The target is a tail protein from Mollyvirus, possibly a single domain of it. The site is largely helical, pairing a stretch that mixes acidic and hydrophobic side chains with a second stretch near the C-terminus. The binder is a nanobody, numbered sequentially along its chain rather than by an antibody scheme.

Target sequence: MLAVRLPKNLTKKVRALKKLANLNEEFVEENIKAFAEMFYDRLMLHIENQDLGWRPLSTDYLEWKRSEGKSTKIWVKDGVLQKEIKLMRITDENLWFVGIDGTATYPDSDIPVSMIAAVMEYGSPSKGIPARPLFRPSRQEVIKEIKVIIERNNQRFLAKLKKEIG

Starting nanobody: QVQLQESGGGLVQPGGSLRLSCAASGRTSSYHIMSWFRQAPGKEREFVATAYRFSGLTFYADSVQGRFTVSRDNAKNTVYLQMNSLKPEDTAVYYCAISSTGYSEDDVAYWGQGTQVTVSS

Folding the sequences together gives this model.
């Protein structure tokens, strides 16, 4: 049996390289999580504030919603649409999901919530439904804003790297 | 119009703990991002911690990471700062803030009056 032993200094260098790989994974995970959380937060903020310049709902539809005691906020409907926008960590992956699960349906029908969300986002020209984008503008805002967070995390990563290798 | 009222400051020994509170009142649509800043005597005001309303996202200045914890009670429109393992360097007036980005004082729309935290033996 041939056994190879590493020098003490080489073993310490190998351990430092493993810590560097772990720090790099931590850095990536931290930024992916921050993006997902900022994106979810921005979606909810825009629904709360109704501030994306959406074309108003028709007068008849608003009257019907009020008569039924339903929210008149766009992207809320009867609460199901807003409720099905989820922020979830994908187990065993360094991934996060922000959106609507394709299997979610409205209580009174088999209509997928994701299909209604797509019509809200992109509109339906053949049915005269205007686009009321929520996801696209929210994503663009977060892309611009996350730069500061990534820079802060990069500085933290570099400081930890210097500590581990120097 | 939004008003921010901090409380919970005081004198504490090194290694001790304090919990600050900041209650927001007024127009609720302004409570998107609540943050803590602090200003030590003779120094510029600096960022401490931020809490986002919906996602629960938090982040911290490097000098307090691991020692301070920010949290929110959205039903009470209140943000908290739990400060553990306090050091003399943490001595400052602590300010609650509402901002559009949560990490720059240039983006702060509303400031609280401040609460004094003193860490001294």
């Amino acid at each position: 049996m041939l056994a190879v032993r590493l020098p003490k200094n080489l073993t310490k260098k190998v351990r430092a390289l493993k810590k560097l790989a772990n720090l790099n994974e931590e850095f990536v995970e931290e930024n992916i999580k921050a993006f997902a959380e900022m994106f979810y937060d921005r979606l909810m903020l825009h629904i709360e504030n109704q501030d994306l310049g959406w074309r108003p709902l028709s007068t008849d539809y608003l009257e019907w919603k009020r008569s039924e005691g339903k929210s008149t906020k766009i992207w809320v409907k009867d609460g199901v649409l807003q409720k099905e926008i989820k922020l979830m960590r994908i187990t065993d992956e360094n991934l996060w999901f922000v959106g609507i699960d394709g299997t979610a349906t409205y209580p009174d029908s088999d209509i997928p919530v994701s299909m209604i969300a797509a019509v809200m986002e992109y509109g339906s020209p053949s049915k005269g439904i205007p686009a009321r984008p929520l996801f696209r503008p929210s994503r663009q805002e977060v892309i611009k804003e996350i730069k500061v967070i990534i820079e802060r995390n990069n500085q933290r990563f570099l400081a930890k790297l210097k500590k581990e290798i120097g | 119009q939004v008003q921010l009222q901090e409380s919970g400051g005081g004198l504490v020994q090194p290694g001790g703990s304090l919990r600050l509170s900041c209650a927001a009142s007024g127009r609720t649509s302004s409570y998107h991002i609540m943050s803590w800043f602090r200003q030590a005597p003779g120094k510029e005001r600096e960022f401490v911690a931020t809490a986002y309303r919906f996602s629960g996202l938090t982040f911290y200045a490097d000098s307090v990471q691991g020692r301070f914890t920010v949290s929110r009670d959205n039903a009470k429109n209140t943000v908290y700062l739990q400060m553990n393992s306090l050091k003399p360097e943490d001595t400052a007036v602590y300010y609650c803030a509402i901002s559009s980005t949560g990490y720059s004082e240039d983006d702060v729309a509303y400031w609280g009056q401040g609460t004094q935290v003193t860490v001294s033996s």

Initially, the binder's CDR1 and CDR2 lie along target residues Glu37 to Asn49, while Phe59, CDR3 and part of the framework meet target residues Glu145 to Arg156. All structures and outcomes here are computed, not measured. Each trial is compared with the template, the best design so far.

Trial 1 combines Ser29Leu in CDR1 with Tyr52Arg and Ser55Thr in CDR2, and is predicted to bind much worse. No reliable pose emerges. In the template, Tyr52 rests against target Met38 and Asp41, and Ser55 hydrogen-bonds to target Glu37 and Asp41. Losing the ring or crowding the serine's position could disturb this arrangement.

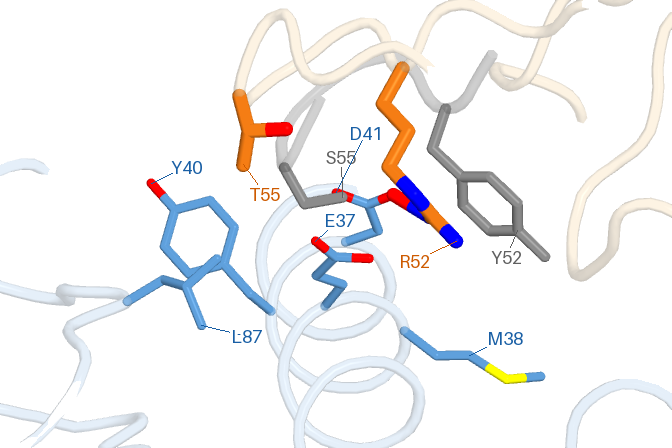
Ser55Thr and Tyr52Arg near target Glu37, Met38 and Asp41, with old side chains gray, new ones orange and target residues blue. Throughout, dashed lines are the polar contacts of just the one model drawn; the text goes by what most predictions agree on, which may be fewer bonds.

Trial 2, Tyr52Trp, Phe54Lys and Leu57Arg, is strongly disfavored by the calculation. The complex cannot be placed with confidence. The binder's Phe54 normally covers target Asp41, Met44 and Leu45, and Leu57 touches target Glu37 and Met38. Positive charges might seem suited to an acidic helix, but here they replace side chains lying against partly hydrophobic surface.

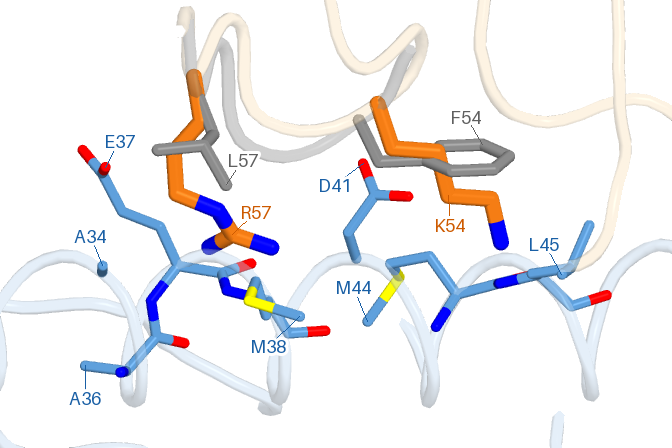
Phe54Lys and Leu57Arg, overlaid on the earlier pose, near target Glu37, Met38, Asp41, Met44 and Leu45.

Trial 3 makes Ser29Gly, Ser55Asn and Phe59Trp, which together are expected to reduce affinity sharply. The pose is again uncertain. Asparagine may fit poorly where Ser55 meets the backbone of target Glu37, or tryptophan may be too bulky where Phe59 meets target Ile149.

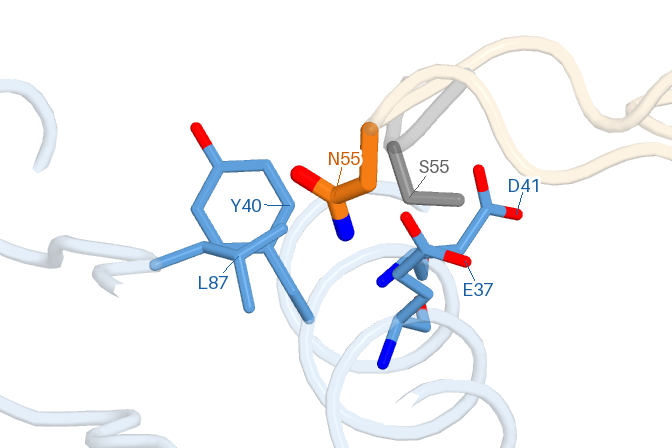
Ser55Asn, overlaid on the earlier pose, near target Glu37, Tyr40 and Asp41.

Trial 4, Ser29Gly alone, is predicted to bind much better. The serine only grazes target Asn49, whereas the glycine backbone hydrogen-bonds to it, suggesting that CDR1 settles closer to the helix. The binder's His32 also gains packing against target Asp41, although Tyr103 leaves target Val148. This design becomes the template, and it points to the other mutations as the trouble in trial 3.

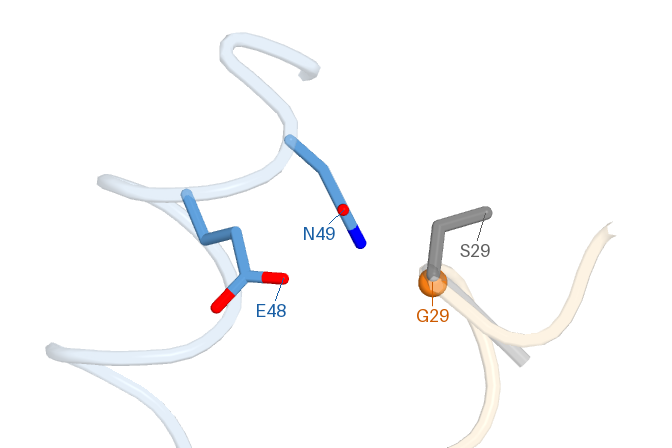
Ser29Gly beside target Glu48 and Asn49.

Trial 5 brings Gly29Ser, Ser30Lys, Phe54Tyr and Thr101Arg, and the set is expected to enhance affinity. The restored serine keeps the backbone bond to target Asn49 and adds its side chain to the bonding, so reaching Asn49 seems to matter more than having glycine. Lys30 remains peripheral, Tyr54 still covers target Met44 and Leu45, and Arg101 in CDR3 reaches target Glu145. The binder's Arg53 loses its salt bridge to target Glu48. No single mutation can take the credit, and all four enter the template.

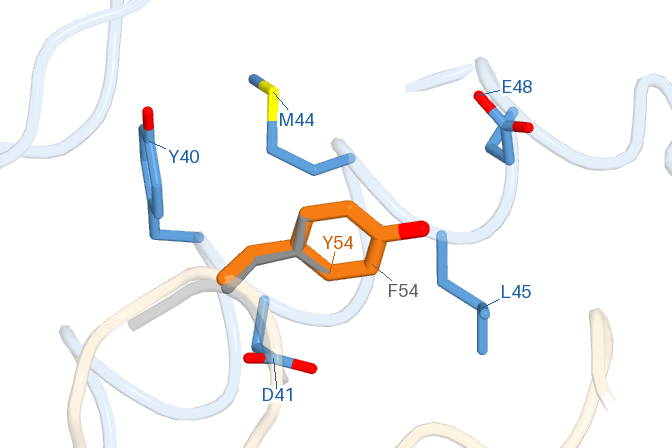
Phe54Tyr beside target Tyr40, Asp41, Met44 and Leu45.

Trial 6, Phe59Tyr, is predicted to be very damaging. The ring still lies against target Ile149, but its new hydroxyl finds no hydrogen-bond partner on the target, and the binder's Arg53 loses its backbone bond to target Asp41. An unsatisfied polar group may be nudging CDR2 out of place.

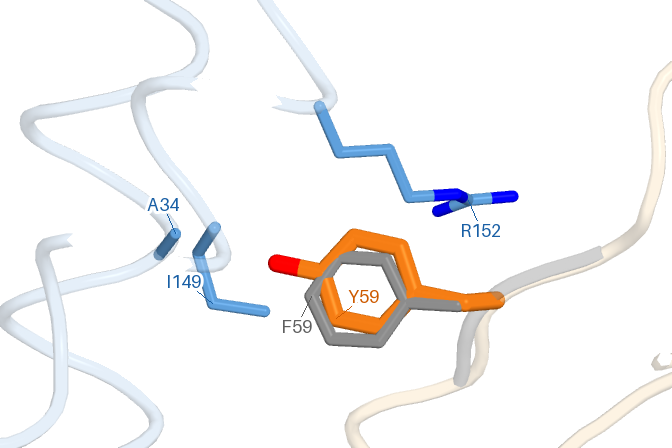
Phe59Tyr near target Ala34, Ile149 and Arg152.

Trial 7, His32Asn, is predicted to be tolerated, with essentially no change. Like histidine, asparagine hydrogen-bonds to target Asp41 and touches target Leu45, so the ring appears dispensable. The template keeps His32.

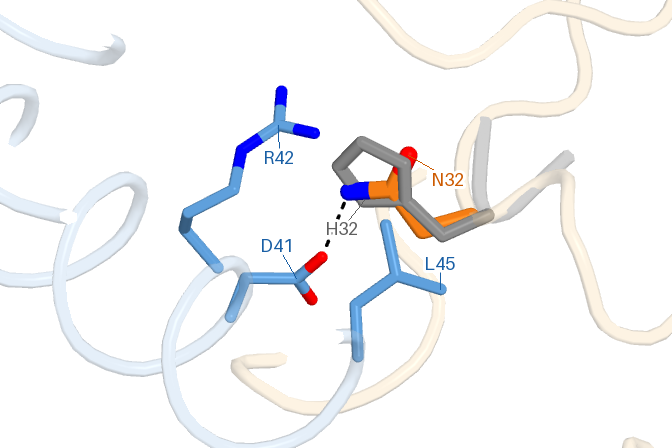
His32Asn near target Asp41, Arg42 and Leu45.

Trial 8, His32Val, is predicted to bind far more weakly. Valine still touches target Asp41 but cannot donate a side-chain hydrogen bond, and it loses target Leu45. The binder's Ser55 also loses its bond to the backbone of target Glu37. Together with trial 7, this suggests that position 32 needs a suitably sized donor.

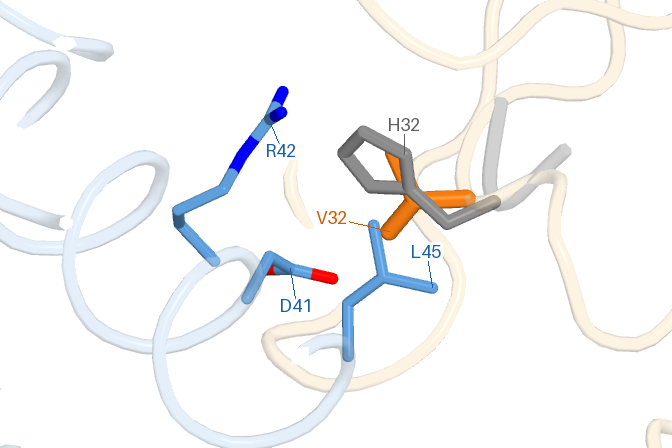
His32Val near target Asp41, Arg42 and Leu45.

Trial 9 joins Ser29Asp, Tyr54Phe and Leu57Asn, and the calculation heavily disfavors it. It yields no dependable pose. Phenylalanine served at position 54 in earlier templates, so suspicion falls more on a negative charge where Ser29 bonds to target Asn49, or a polar amide where Leu57 meets target Met38.

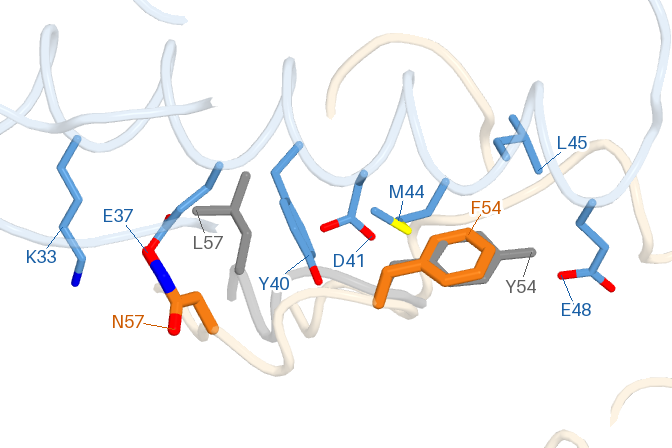
Tyr54Phe and Leu57Asn near target Glu37, Asp41, Met44 and Leu45.

Trial 10, Leu57Met, is expected to reduce affinity. Methionine keeps leucine's contacts with target Glu37 and Met38 and extends to target Ala34. The contacts do not explain the loss.

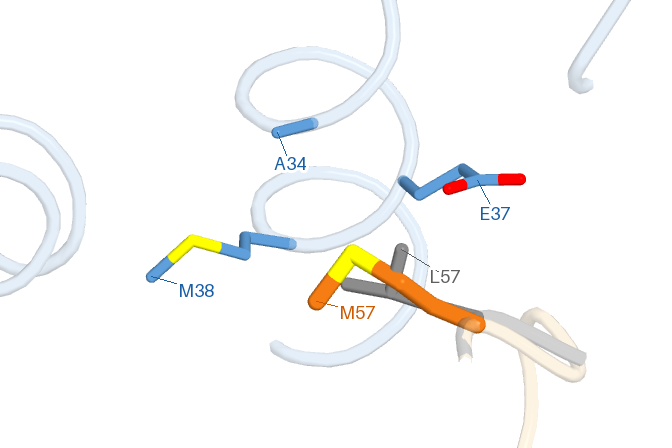
Leu57Met beside target Ala34, Glu37 and Met38.

Trial 11, Leu57Ala, leaves predicted binding about the same. Alanine gives up target Met38 but retains target Glu37, while the binder's Ser55 and Asp62 gain packing against target Asp41 and Arg156, respectively. Bulk at position 57 seems to contribute little. Leucine stays in the template.

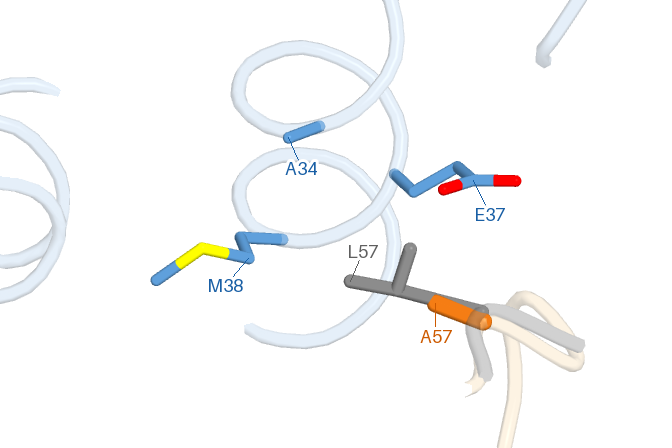
Leu57Ala beside target Ala34, Glu37 and Met38.

Trial 12, with Ser29Gln, Lys30Trp, Tyr52Lys and Tyr54Leu, is predicted to bind much worse. Lys52 forms salt bridges with target Glu37 and Asp41, Trp30 lies against target Arg42 and Leu45, and Leu54 keeps the tyrosine's packing partners. However, the pose shifts. Gln29 makes no bond to target Asn49, and hydrogen bonds from the binder's His32 and Arg53 to target Asp41, and from Ser55 to target Glu37, disappear. New charge pairs apparently cannot replace that network.

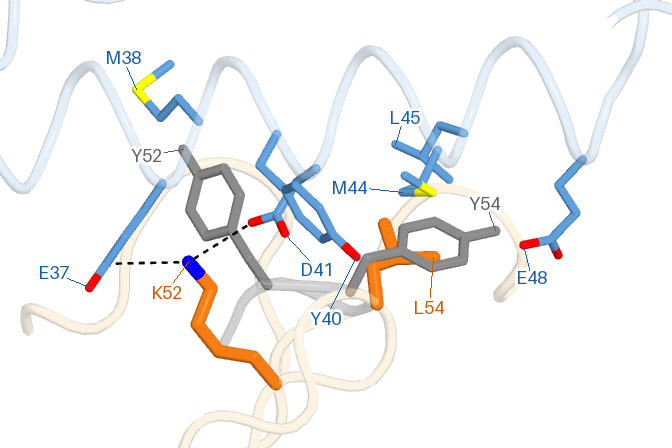
Tyr54Leu and Tyr52Lys near target Glu37, Met38, Asp41, Met44 and Leu45.

Trial 13 combines His32Asn, Phe59Tyr and Tyr103Phe, and is predicted to bind more tightly. Asn32 preserves the bond to target Asp41. Unlike in trial 6, Tyr59 hydrogen-bonds to target Asn153 and spreads across target Ile149 and Arg152. Phe103 keeps Ile149 but gives up Arg152, which the binder's framework Phe47 now touches. Removing the hydroxyl at 103 may let Tyr59 settle, though that pairing is not tested separately. All three mutations join the template.

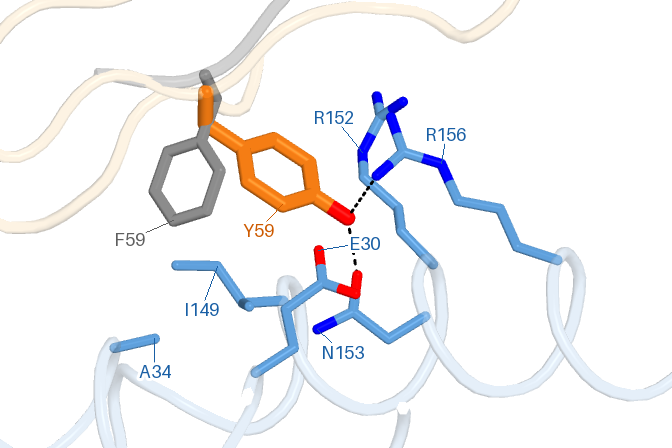
Phe59Tyr near target Ile149, Arg152, Asn153 and Arg156.

Trial 14, Asn32Arg, Ser55Asn and Ser100Glu, is expected to reduce affinity greatly. No trustworthy pose results. Each mutation enlarges a small residue engaged in hydrogen bonding: Asn32 and Ser55 with target Asp41, and Ser100, through its backbone, with target Arg42. Crowding may outweigh the seemingly complementary charges.

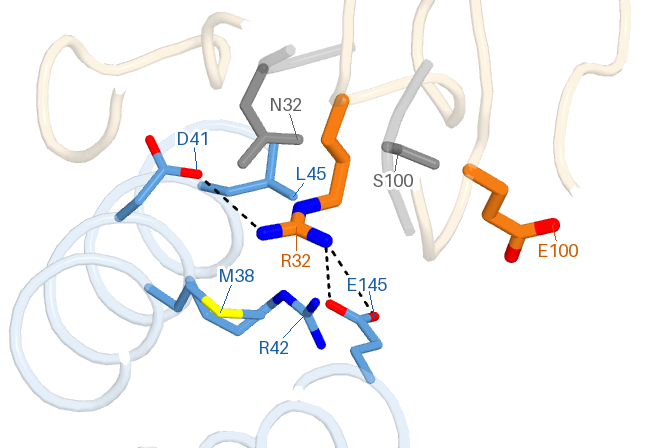
Asn32Arg and Ser100Glu near target Asp41, Arg42, Leu45 and Glu145.

Trial 15 makes Asn32Tyr, Arg53Glu, Tyr59Phe and Arg101Ile, a set predicted to be severely damaging. Its placement is unresolved. Glu53 brings negative charge near target Asp41, Phe59 cannot bond to target Asn153, and Ile101 cannot keep arginine's salt bridges to target Glu141 and Glu145. Tyr32 may also be too large. Any of these could contribute.

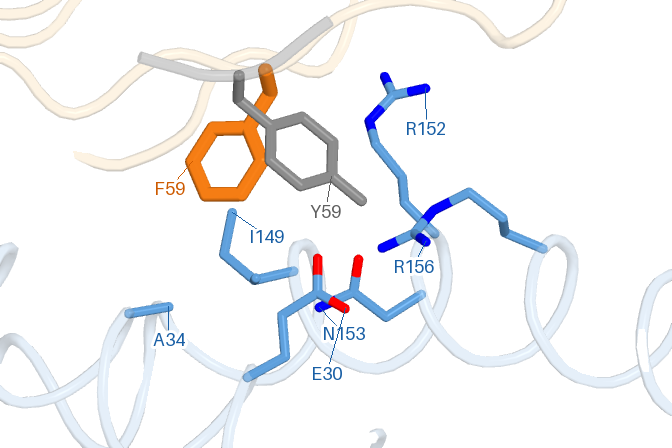
Tyr59Phe near target Ile149, Arg152 and Asn153.

The best design comes from trial 13. It has a confidently modelled interface and is predicted to bind much better than the start, carrying Ser30Lys, His32Asn, Phe54Tyr, Phe59Tyr, Thr101Arg and Tyr103Phe.

Final nanobody: QVQLQESGGGLVQPGGSLRLSCAASGRTSKYNIMSWFRQAPGKEREFVATAYRYSGLTYYADSVQGRFTVSRDNAKNTVYLQMNSLKPEDTAVYYCAISSRGFSEDDVAYWGQGTQVTVSS

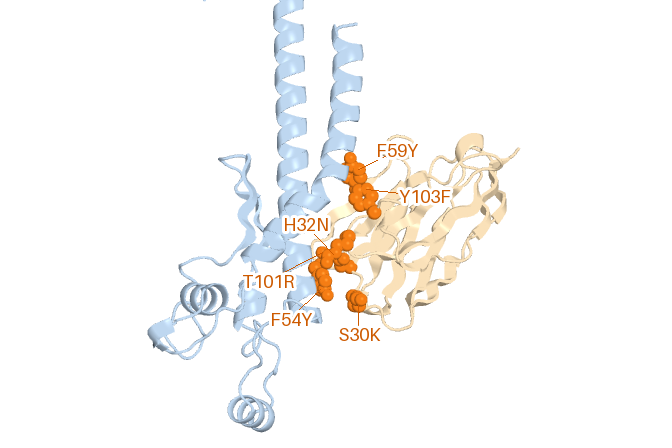
The final complex, with the target pale blue, the binder pale orange and side chains that differ from the start as orange spheres.

The predictions favor a binder organized around target Asp41, with histidine or asparagine at 32, serine at 55, and the backbone of 53 to 55 supplying hydrogen bonds. The favored designs keep Tyr52 against target Met38, an aromatic ring at 54 over target Met44 and Leu45, and a small residue at 29 that reaches target Asn49. Position 57 accepts leucine or alanine.

On the C-terminal stretch, the favored arrangement places binder rings at 59 and 103 against target Ile149, Arg101 by target Glu141 and Glu145, and Asp62 by target Arg156. Tyrosine at 59 is favored only in the combination where it reaches target Asn153.

The calculations argue against valine at 32 and methionine at 57. Less directly, since these mutations come only in groups, they discourage enlarging Ser55, replacing Tyr52, or adding charge at the expense of the hydrogen bonds around target Asp41.